# Designing an antibody Fv against ejaculatory bulb-specific protein 3-like

The target is ejaculatory bulb-specific protein 3-like, from Apidae.

Target sequence: MRYSCIALITLSLLAWVYGEELYSDKYDYIDADDILSNDRLREQYYKCFMDTGPCVTPDSKFMREHILEAIATKCKKCTEKQKTSLNKVADYYAANDPEKWEALIQKVVMDFKDMAGSSDA

Starting Fv, numbered sequentially along each chain: VH: QVQLVQSGAEVKKPGSSVKVSCKASGYTFTSYLLHWVRQAPGQGLEWIGYIRPSDGKTEYNQNFKDKATITADESTNTAYMELSSLRSEDTAFYFCARADSYYVYWGQGTTVTVSS VL: DIQLTQSPSSLSASVGDRVTMSCKSSQSFDLFLLLRDNLAWYQQKPGKAPKLLIYWADKLESGVPSRFSGSGSGTDFTLTISSLQPEDIATYYCHQYYGRLTFGGGTKLEIK

Modelled complex:
């Protein structure tokens, strides 16, 4: 009991310490600049996040699944590469397509409202 | 290597027009807005407007909407700014610019001088 | 539309002085969360294109001397030169982007 509890507690702490809270880094090899600089790819990813087209790549599907939580937590669970990539996306749209940036923000706001069941948080 | 190369200096008489070019290289021309910025002698930077080369959409500073016309040619990766009805106060240094976000790639600038 | 108000419009100081200048923005981008701020500081010398000094309000651009620093958030921002050097004679602009390129009116820095 005493040593078994210590071992179980230690394993739980190790899992907690080793980033069981961080998102997977499986797709961190992807450079957001390569997507943003390609008009067709950028538009394809945009439609994925807007729910106006499919998330055709595994990395886009992965990011779509986590984006609301990432925004809500100020990317607390993001890898450094994921933080950098989200900053690059925000910078690109703010600088070069503010209409789509505003549409993305409105979509995120609506998705949060849908999650909350219309109750104010 | 993003480069913006502008046409040479212009000397014009009042009432005429001028067209300044900005040839872009080193990036996908249609992916970024292309801006024009004015700086009169001893004065600050004054945003004139932009064009989105992919569809030709423009937006102008209110002060320039009746002065400047911005166009782009995707086939030559070149943007243009035409200034009409030139007056002496249009004498200035004119930059084209592309913004990544916070980082602005500037052309070398074009002096336009309006004098009798 | 973003409006950037810089103060003072001109400033005179001695070599070695600590210099500060202010930029106030009409708009905050806090909602975008992963960027602290989209504010940059530029240095311009006569006849030259502006040179980037500071981005994201407080990040020093590569190759810029460490005597330059930026601070502030939301709508209030400051550029500081910790020990003024003769080569720092220039006009300094704050800059924000949101489709448009917005520049402050500038702070002209002179050495006494």
């Amino acid at each position: 009991m005493r040593y078994s509890c210590i071992a179980l507690i230690t394993l739980s702490l190790l899992a907690w310490v080793y980033g069981e809270e961080l998102y997977s880094d499986k797709y961190d090899y992807i450079d957001a600049d390569d997507i943003l600089s390609n008009d067709r790819l950028r538009e394809q990813y945009y439609k994925c996040f807007m729910d106006t087209g499919p998330c055709v790549t595994p990395d886009s599907k992965f990011m779509r699944e986590h984006i609301l939580e990432a925004i809500a937590t100020k990317c607390k669970k993001c890898t450094e590469k994921q933080k950098t990539s989200l900053n690059k996306v925000a910078d690109y749209y703010a600088a070069n397509d503010p209409e789509k940036w505003e549409a993305l923000i409105q979509k995120v706001v609506m998705d949060f409202k849908d999650m909350a069941g219309s109750s104010d948080a | 290597q993003v480069q913006l190369v502008q046409s040479g200096a212009e000397v014009k008489k009042p009432g005429s027009s001028v067209k300044v070019s900005c040839k872009a290289s080193g990036y996908t021309f249609t992916s970024y807005l292309l801006h024009w910025v004015r700086q009169a002698p001893g004065q600050g930077l004054e945003w004139i407007g932009y064009i989105r080369p992919s569809d030709g959409k423009t937006e102008y500073n209110q002060n320039f909407k009746d002065k400047a016309t911005i166009t782009a040619d995707e086939s030559t990766n070149t943007a243009y700014m035409e200034l009409s009805s030139l007056r002496s106060e249009d004498t200035a240094f004119y930059f084209c610019a592309r913004a990544d976000s916070y980082y602005v790639y500037w052309g070398q600038g074009t002096t336009v001088t309006v004098s009798s | 539309d973003i409006q950037l108000t810089q103060s003072p419009s001109s400033l005179s100081a001695s070599v070695g002085d600590r210099v500060t200048m202010s930029c106030k923005s009409s708009q905050s981008f806090d909602l975008f969360l992963l960027l602290r701020d989209n504010l940059a500081w530029y240095q311009q010398k006569p006849g030259k294109a502006p040179k980037l000094l500071i981005y994201w309000a407080d990040k020093l651009e590569s190759g810029v001397p460490s005597r330059f620093s930026g601070s502030g958030s939301g709508t209030d921002f400051t550029l500081t030169i910790s020990s003024l050097q003769p080569e720092d004679i220039a006009t300094y602009y704050c800059h924000q982007y949101y489709g448009r390129l917005t520049f402050g009116g500038g702070t002209k820095l002179e050495i006494k």

Every structure and outcome here comes from prediction, and no binding has been measured.

## The CDR loops around target Asn96 and Trp101

With VH Leu33Trp and VL Phe32Leu, the Fv is predicted to bind far worse than the starting design. Originally, VH Leu33 rests against target Asn96 and hydrogen bonds to it through its backbone, while VL Phe32 lies on target Trp101 and Ile105. The variant has no reliable pose, so there are no new contacts to explain the drop, and the start remains the best design so far.

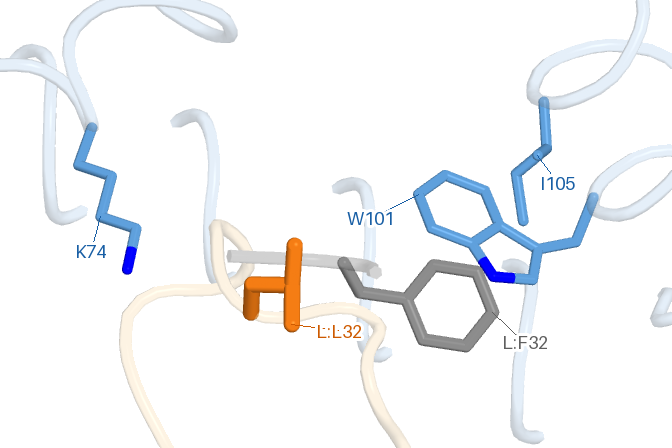
VL Phe32Leu, overlaid on the earlier pose near target Lys74, Trp101 and Ile105, with the old side chain gray, the new one orange and target residues blue. These views use one predicted model apiece and draw its polar contacts as dashes; the text follows the consensus of the predictions, so the two can differ.

The predicted effect of VH Tyr32Trp with VH Ser101Ala is strongly negative. VH Trp32 still meets target Tyr92 and Asn96, and VH Ala101 still meets target Asp91. Nearby, though, hydrogen bonds disappear from VH Thr30 to target Asp39 and from VH Ser31 to the backbone of target Ser37. The larger ring may disturb that end of the loop, although VH Ser101Ala could also contribute.

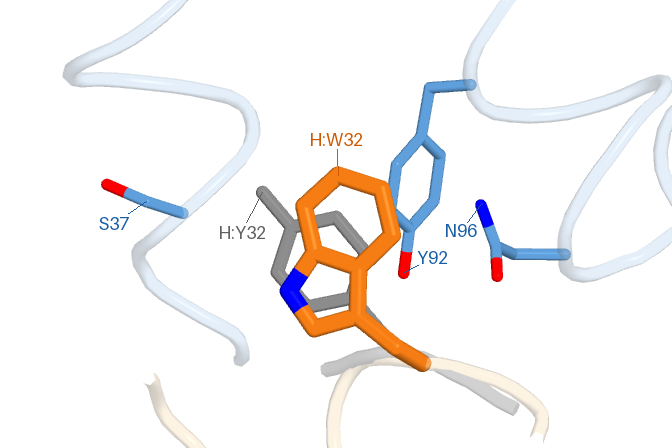
VH Tyr32Trp beside target Ser37, Tyr92 and Asn96.

VL Leu34Ile with VL Gly99Arg likely binds more loosely than the best design so far, according to the prediction. VL Leu34 sits against target Cys75 and Leu86, whereas isoleucine only grazes target Asn87 and Ala90. VL Arg99 keeps the backbone bond to target Ala94 and adds a salt bridge to target Glu102, but neighboring VL Tyr98 loses its packing on target Pro98 and Glu102. The new charge pair apparently cannot make up for the lost packing.

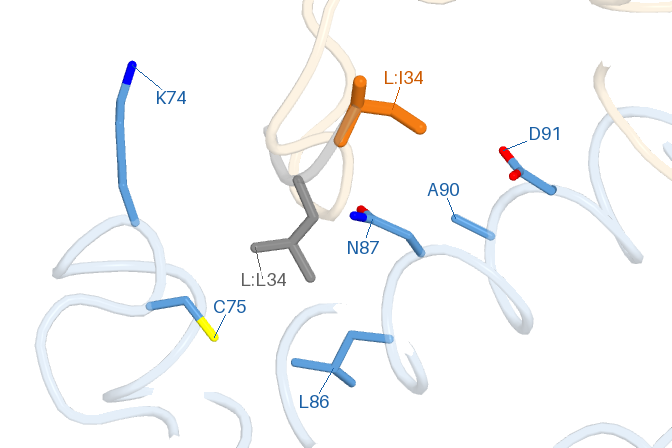
VL Leu34Ile among target Lys74, Cys75, Leu86, Asn87, Ala90 and Asp91.

## VL CDR3 and VH CDR1

The VH Tyr32Trp, VL Tyr98Asn variant shows greatly reduced predicted binding. VL Tyr98 spreads across target Ala94, Pro98, Trp101 and Glu102, and hydrogen bonds to that glutamate. The much shorter asparagine only brushes target Ala94, while VH Trp32 keeps target Asn96 but loses Tyr92. The Fv shifts, picking up contacts elsewhere but breaking the bonds from VH Thr30 and Ser31 to target Asp39 and Ser37.

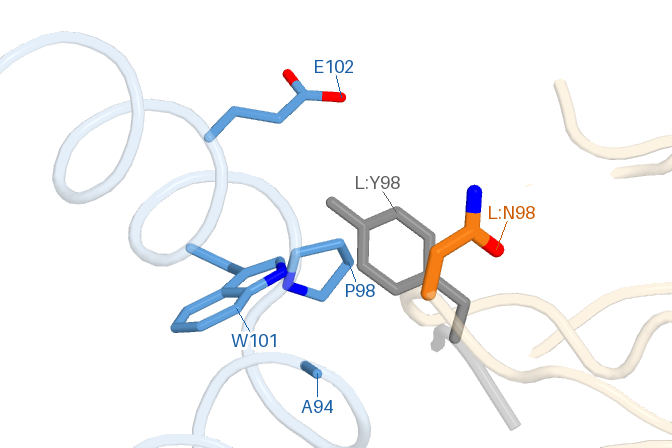
VL Tyr98Asn with target Ala94, Pro98, Trp101 and Glu102.

VH Tyr32Val with VL Tyr98Met is predicted to be highly unfavorable for binding. VH Val32 loses target Tyr92 and scarcely reaches Asn96, and VL Met98 makes only glancing contact with target Ala94, Trp101 and Ile105. The pose moves again and sheds the same VH CDR1 bonds. A flexible hydrophobic chain seems a poor substitute for the flat ring and hydroxyl of VL Tyr98, though both mutations remove a tyrosine.

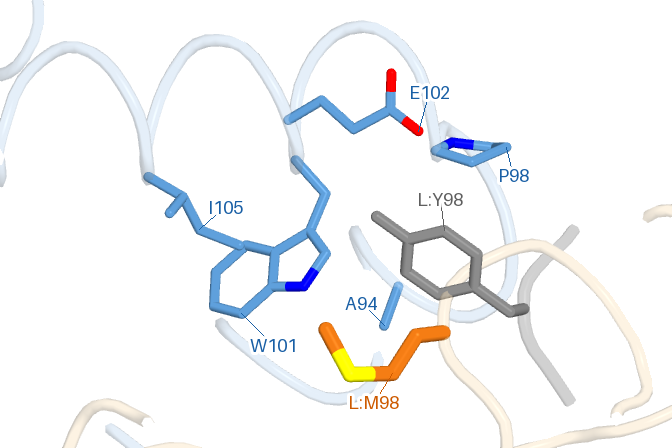
VL Tyr98Met with target Ala94, Pro98, Trp101, Glu102 and Ile105.

For VH Leu33Arg with VL Tyr98Asp, the modelled interface binds far worse. No dependable pose emerges, so the fate of the contacts at target Asn96 and Trp101 is unknown. On chemistry alone, aspartate is a poor match, since it replaces a broad ring with a negative charge near target Glu102.

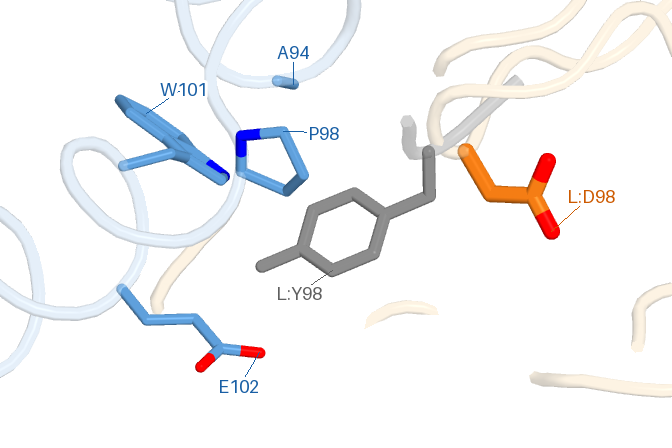
VL Tyr98Asp near target Ala94, Pro98, Trp101 and Glu102.

The computed effect of VH Ser31Arg with VH Leu33Thr is negative. VH Ser31 hydrogen bonds to target Ser37, Asp39 and Tyr92, but arginine ends up skimming target Ala95 and Asn96. In this shifted pose, VH Thr33 trades target Asn96 for a backbone bond to Ala95 and packing on Pro98. VH Glu59 also approaches target Glu99, a potentially repulsive pairing.

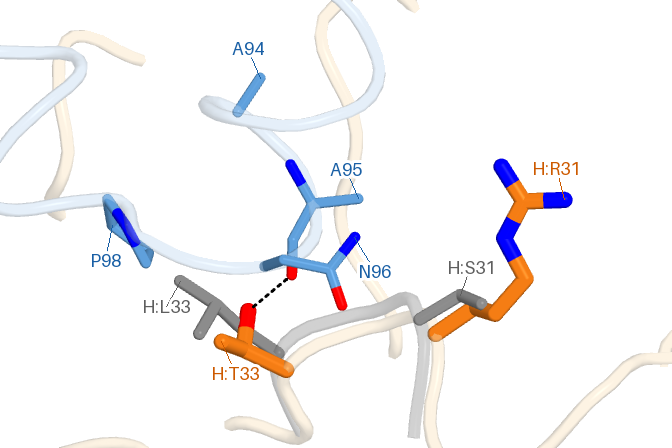
VH Ser31Arg and Leu33Thr near target Ala94, Ala95, Asn96 and Pro98, with the old binder overlaid on the new pose.

## The CDR1 loops of both chains

VH Leu33Asn with VL Arg36His is predicted to bind more tightly than the best design so far. VH Asn33 keeps leucine's contacts with target Asn96 and adds a hydrogen bond from its amide to that residue's backbone. VL Arg36 has no stable partner, whereas histidine settles against target Asn87 and Asp91 and hydrogen bonds to the latter. VH Tyr32 loses its packing on target Asn96. Either new polar contact could explain the gain, and both mutations are carried forward.

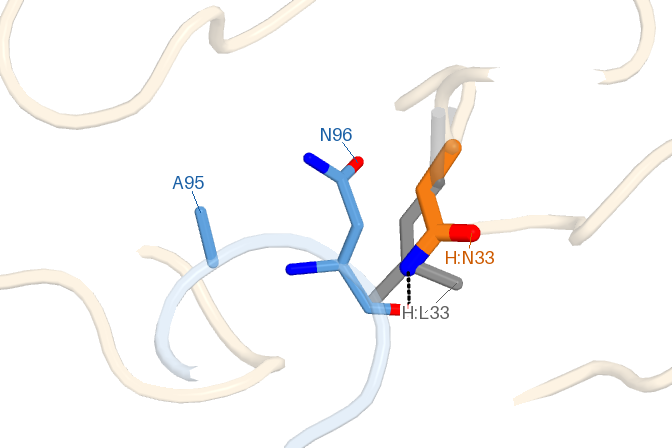
VH Leu33Asn beside target Ala95 and Asn96.

The VH Ser31Asp, VL Leu35Phe variant shows sharply reduced predicted binding. Before the change, VH Ser31 bonds to target Ser37, Asp39 and Tyr92, and VL Leu35 lightly touches target Asn87. The variant cannot be placed with confidence. Repulsion between VH Asp31 and target Asp39 is plausible, but so is trouble from the added VL bulk.

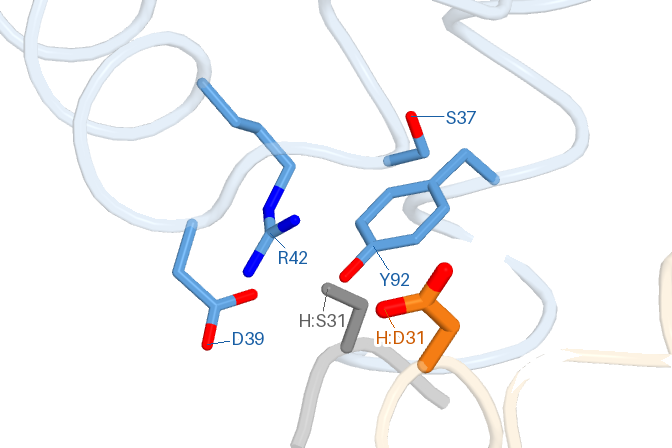
VH Ser31Asp near target Ser37, Asp39, Arg42 and Tyr92.

VH Asn33Ser with VL Leu33Asp is very unfavorable for predicted binding. Again the pose is too uncertain to interpret. Serine lacks the amide that bonds to target Asn96, and aspartate puts a charge where VL Leu33 grazes the hydrophobic target Ile71. Either could be costly.

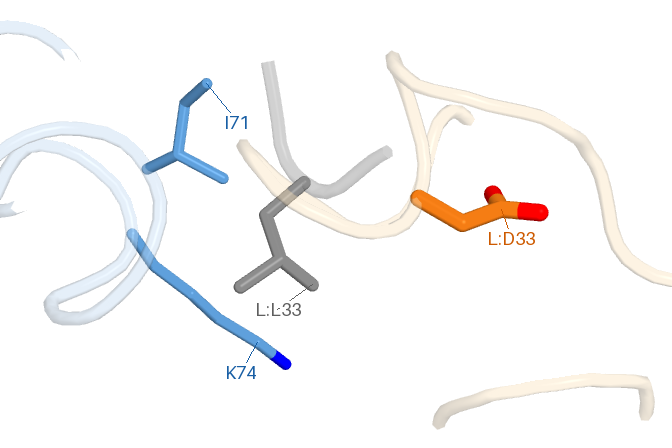
VL Leu33Asp near target Ile71 and Lys74.

## The target helix around Asp91 and Ala95

For VH Ala99His with VL His36Lys, the interface is predicted to bind about as well as before. VH Ala99 hardly reaches target Asn96, while histidine makes a backbone bond to it and packs on target Ala95. VL Lys36 keeps target Asn87 but loses Asp91, despite their opposite charges. A gain and a loss may be cancelling, and neither mutation is kept.

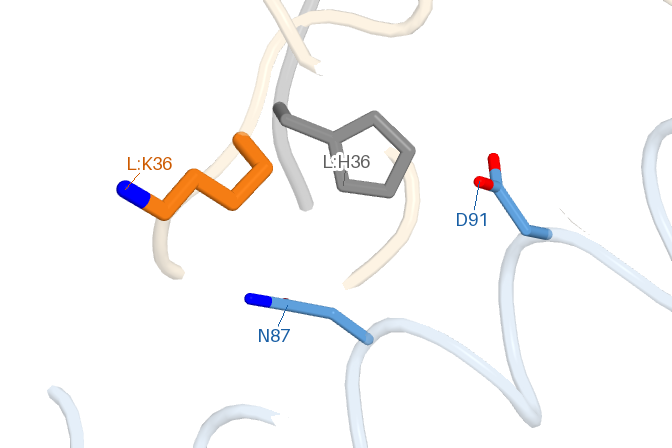
VL His36Lys beside target Asn87 and Asp91.

The expected effect of VL Phe32Leu with VL Gly99Val is strongly negative. VL Phe32 now lies on target Ile105 and Val108, and leucine retains only Ile105. VL Val99 preserves the backbone bond to target Ala94 and adds contact with Pro98. However, VH Ser101 and VL Trp56 lose contacts with target Asp91, and VL Tyr97 loses target Ala95. As with arginine, a side chain at VL 99 may unsettle the surrounding fit.

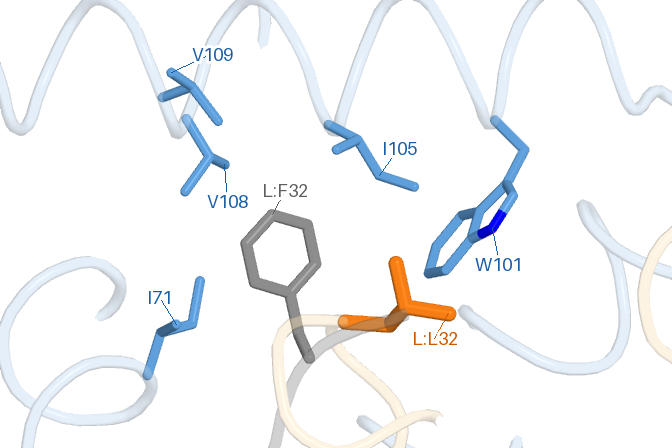
VL Phe32Leu among target Ile71, Trp101, Ile105, Val108 and Val109.

VH Ala99Val with VL Tyr97Phe comes out as a likely tighter binder than the best design so far. Like histidine before it, VH Val99 packs on target Ala95 and makes a backbone bond to Asn96. VL Phe97 gives up tyrosine's hydrogen bond to target Asp91 but covers Asp91, Ala94 and Ala95, while the VH Tyr102 backbone gains a bond to that aspartate.

Nonpolar side chains suit the exposed methyl groups of these alanines, which may explain the gain despite VH Asp100 approaching the like-charged target Asp33. Both mutations are carried forward, with their separate contributions unknown.

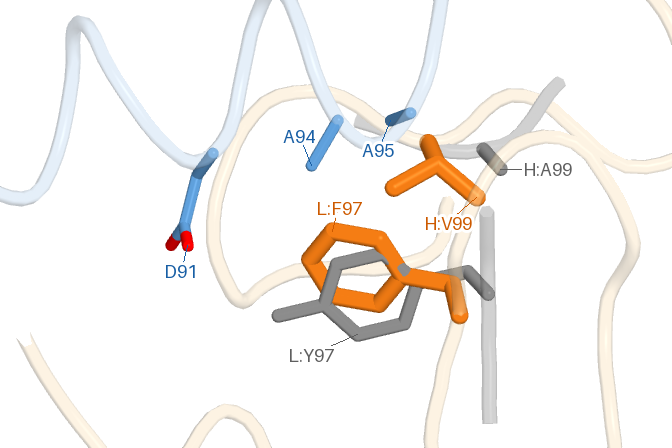
VL Tyr97Phe and VH Ala99Val with target Asp91, Ala94 and Ala95.

## The CDR1 loops and VL CDR3

The VH Asn33Leu, VL Leu35Pro variant shows reduced predicted binding. Restoring leucine at VH 33 removes the side-chain bond to the target Asn96 backbone. VL Pro35 contacts target Lys74 in place of Leu86, and adjacent VL Leu34 loses target Ala90. This fits a useful role for the asparagine, but proline could also be distorting its loop.

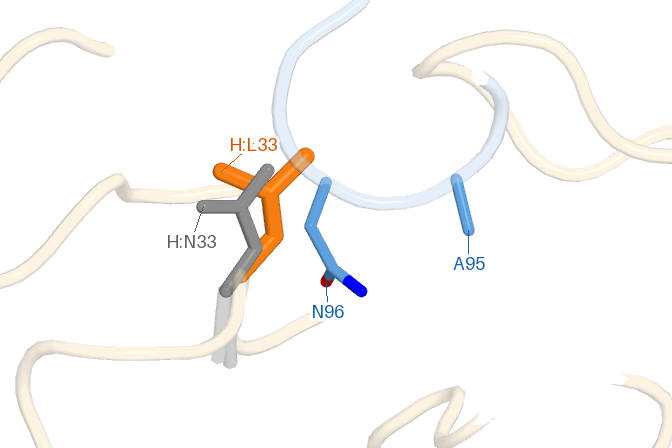
VH Asn33Leu beside target Ala95 and Asn96.

VH Ser31Gly with VL Asn38Gly is predicted to be unfavorable. VH Gly31 keeps the backbone bond to target Tyr92 but has no hydroxyl for target Asp39. VL Gly38 loses asparagine's faint contact with target Asp91. Bonds from VH Tyr102 to target Asp91 and VL His36 to target Asn87 also go, suggesting that the damage spreads beyond the mutated sites.

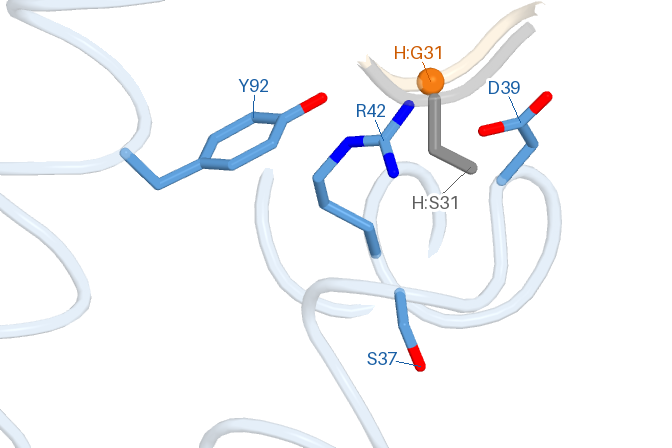
VH Ser31Gly near target Ser37, Asp39, Arg42 and Tyr92.

For VH Tyr32Asn with VL Phe32Asp, the computed interface binds about the same. VH Asn32 keeps target Asn96 but loses Tyr92, VL Asp32 barely reaches the target Ile105 that phenylalanine covers, and VH Ser31 loses its bond to target Asp39. The contacts do not explain why this is tolerated, but neither ring appears essential in this background. The mutations are not kept.

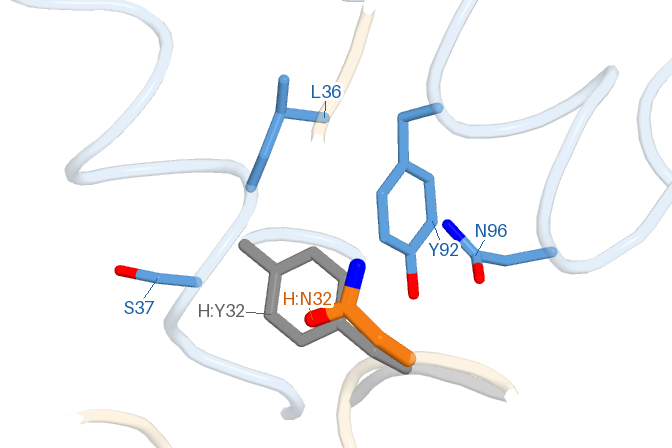
VH Tyr32Asn with target Leu36, Ser37, Tyr92 and Asn96.

The predicted effect of VL Phe97Tyr with VL Tyr98Glu is strongly negative. VL Tyr97 regains its hydrogen bond to target Asp91 but loses Ala94. VL Glu98 only grazes target Ala94, giving up Pro98, Trp101 and Glu102. Since earlier best designs tolerate VL Tyr97, the lost ring and the negative charge at VL 98 are the likelier causes.

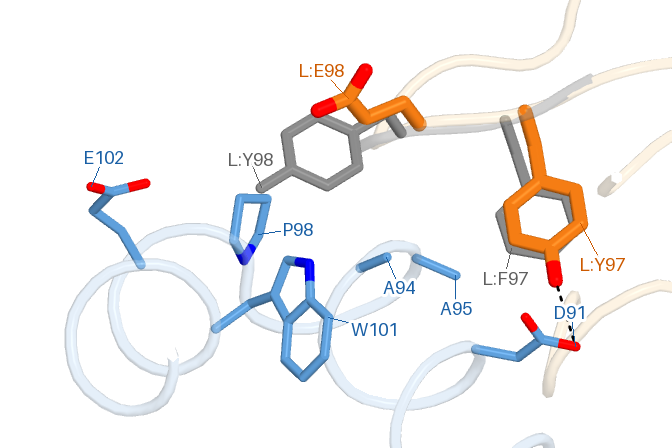
VL Phe97Tyr and Tyr98Glu with target Asp91, Ala94, Ala95, Pro98, Trp101 and Glu102.

## What this target wants from a binder

The best design overall carries VH Leu33Asn, VH Ala99Val, VL Arg36His and VL Tyr97Phe. It has a confidently modelled interface and is predicted to bind far better than the start.

Final Fv: VH: QVQLVQSGAEVKKPGSSVKVSCKASGYTFTSYNLHWVRQAPGQGLEWIGYIRPSDGKTEYNQNFKDKATITADESTNTAYMELSSLRSEDTAFYFCARVDSYYVYWGQGTTVTVSS VL: DIQLTQSPSSLSASVGDRVTMSCKSSQSFDLFLLLHDNLAWYQQKPGKAPKLLIYWADKLESGVPSRFSGSGSGTDFTLTISSLQPEDIATYYCHQFYGRLTFGGGTKLEIK

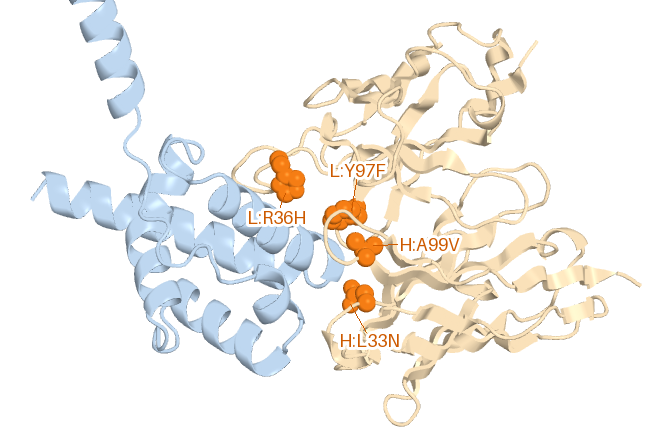
The whole final complex, with the target pale blue, the binder pale orange and side chains that differ from the start as orange spheres.

The predictions favor a close fit along the helical target surface from Asn87 to Glu102. Nonpolar VH Val99 and VL Phe97 cover the patch at target Ala94 and Ala95. Compact hydrogen-bonding side chains serve the polar sites: VH Asn33 at target Asn96, VL His36 at target Asn87 and Asp91, and VH Thr30 and Ser31 at target Asp39. VH Ser101 and VL Trp56 also bond to target Asp91, while VH Arg52 and Lys57 pair with target Asp97 and Glu99, though those two VH positions are never varied.

The predictions also favor keeping tyrosine at VL 98, against target Pro98, Trp101 and Glu102, with glycine beside it at VL 99. Every variant replacing either fares worse. Other changes to avoid are large side chains at VH 33, tryptophan at VH 32, loss of the VH Ser31 hydroxyl, and acidic residues facing target Asp39 or Glu102. Because every variant pairs two mutations, these preferences are inferences from recurring patterns.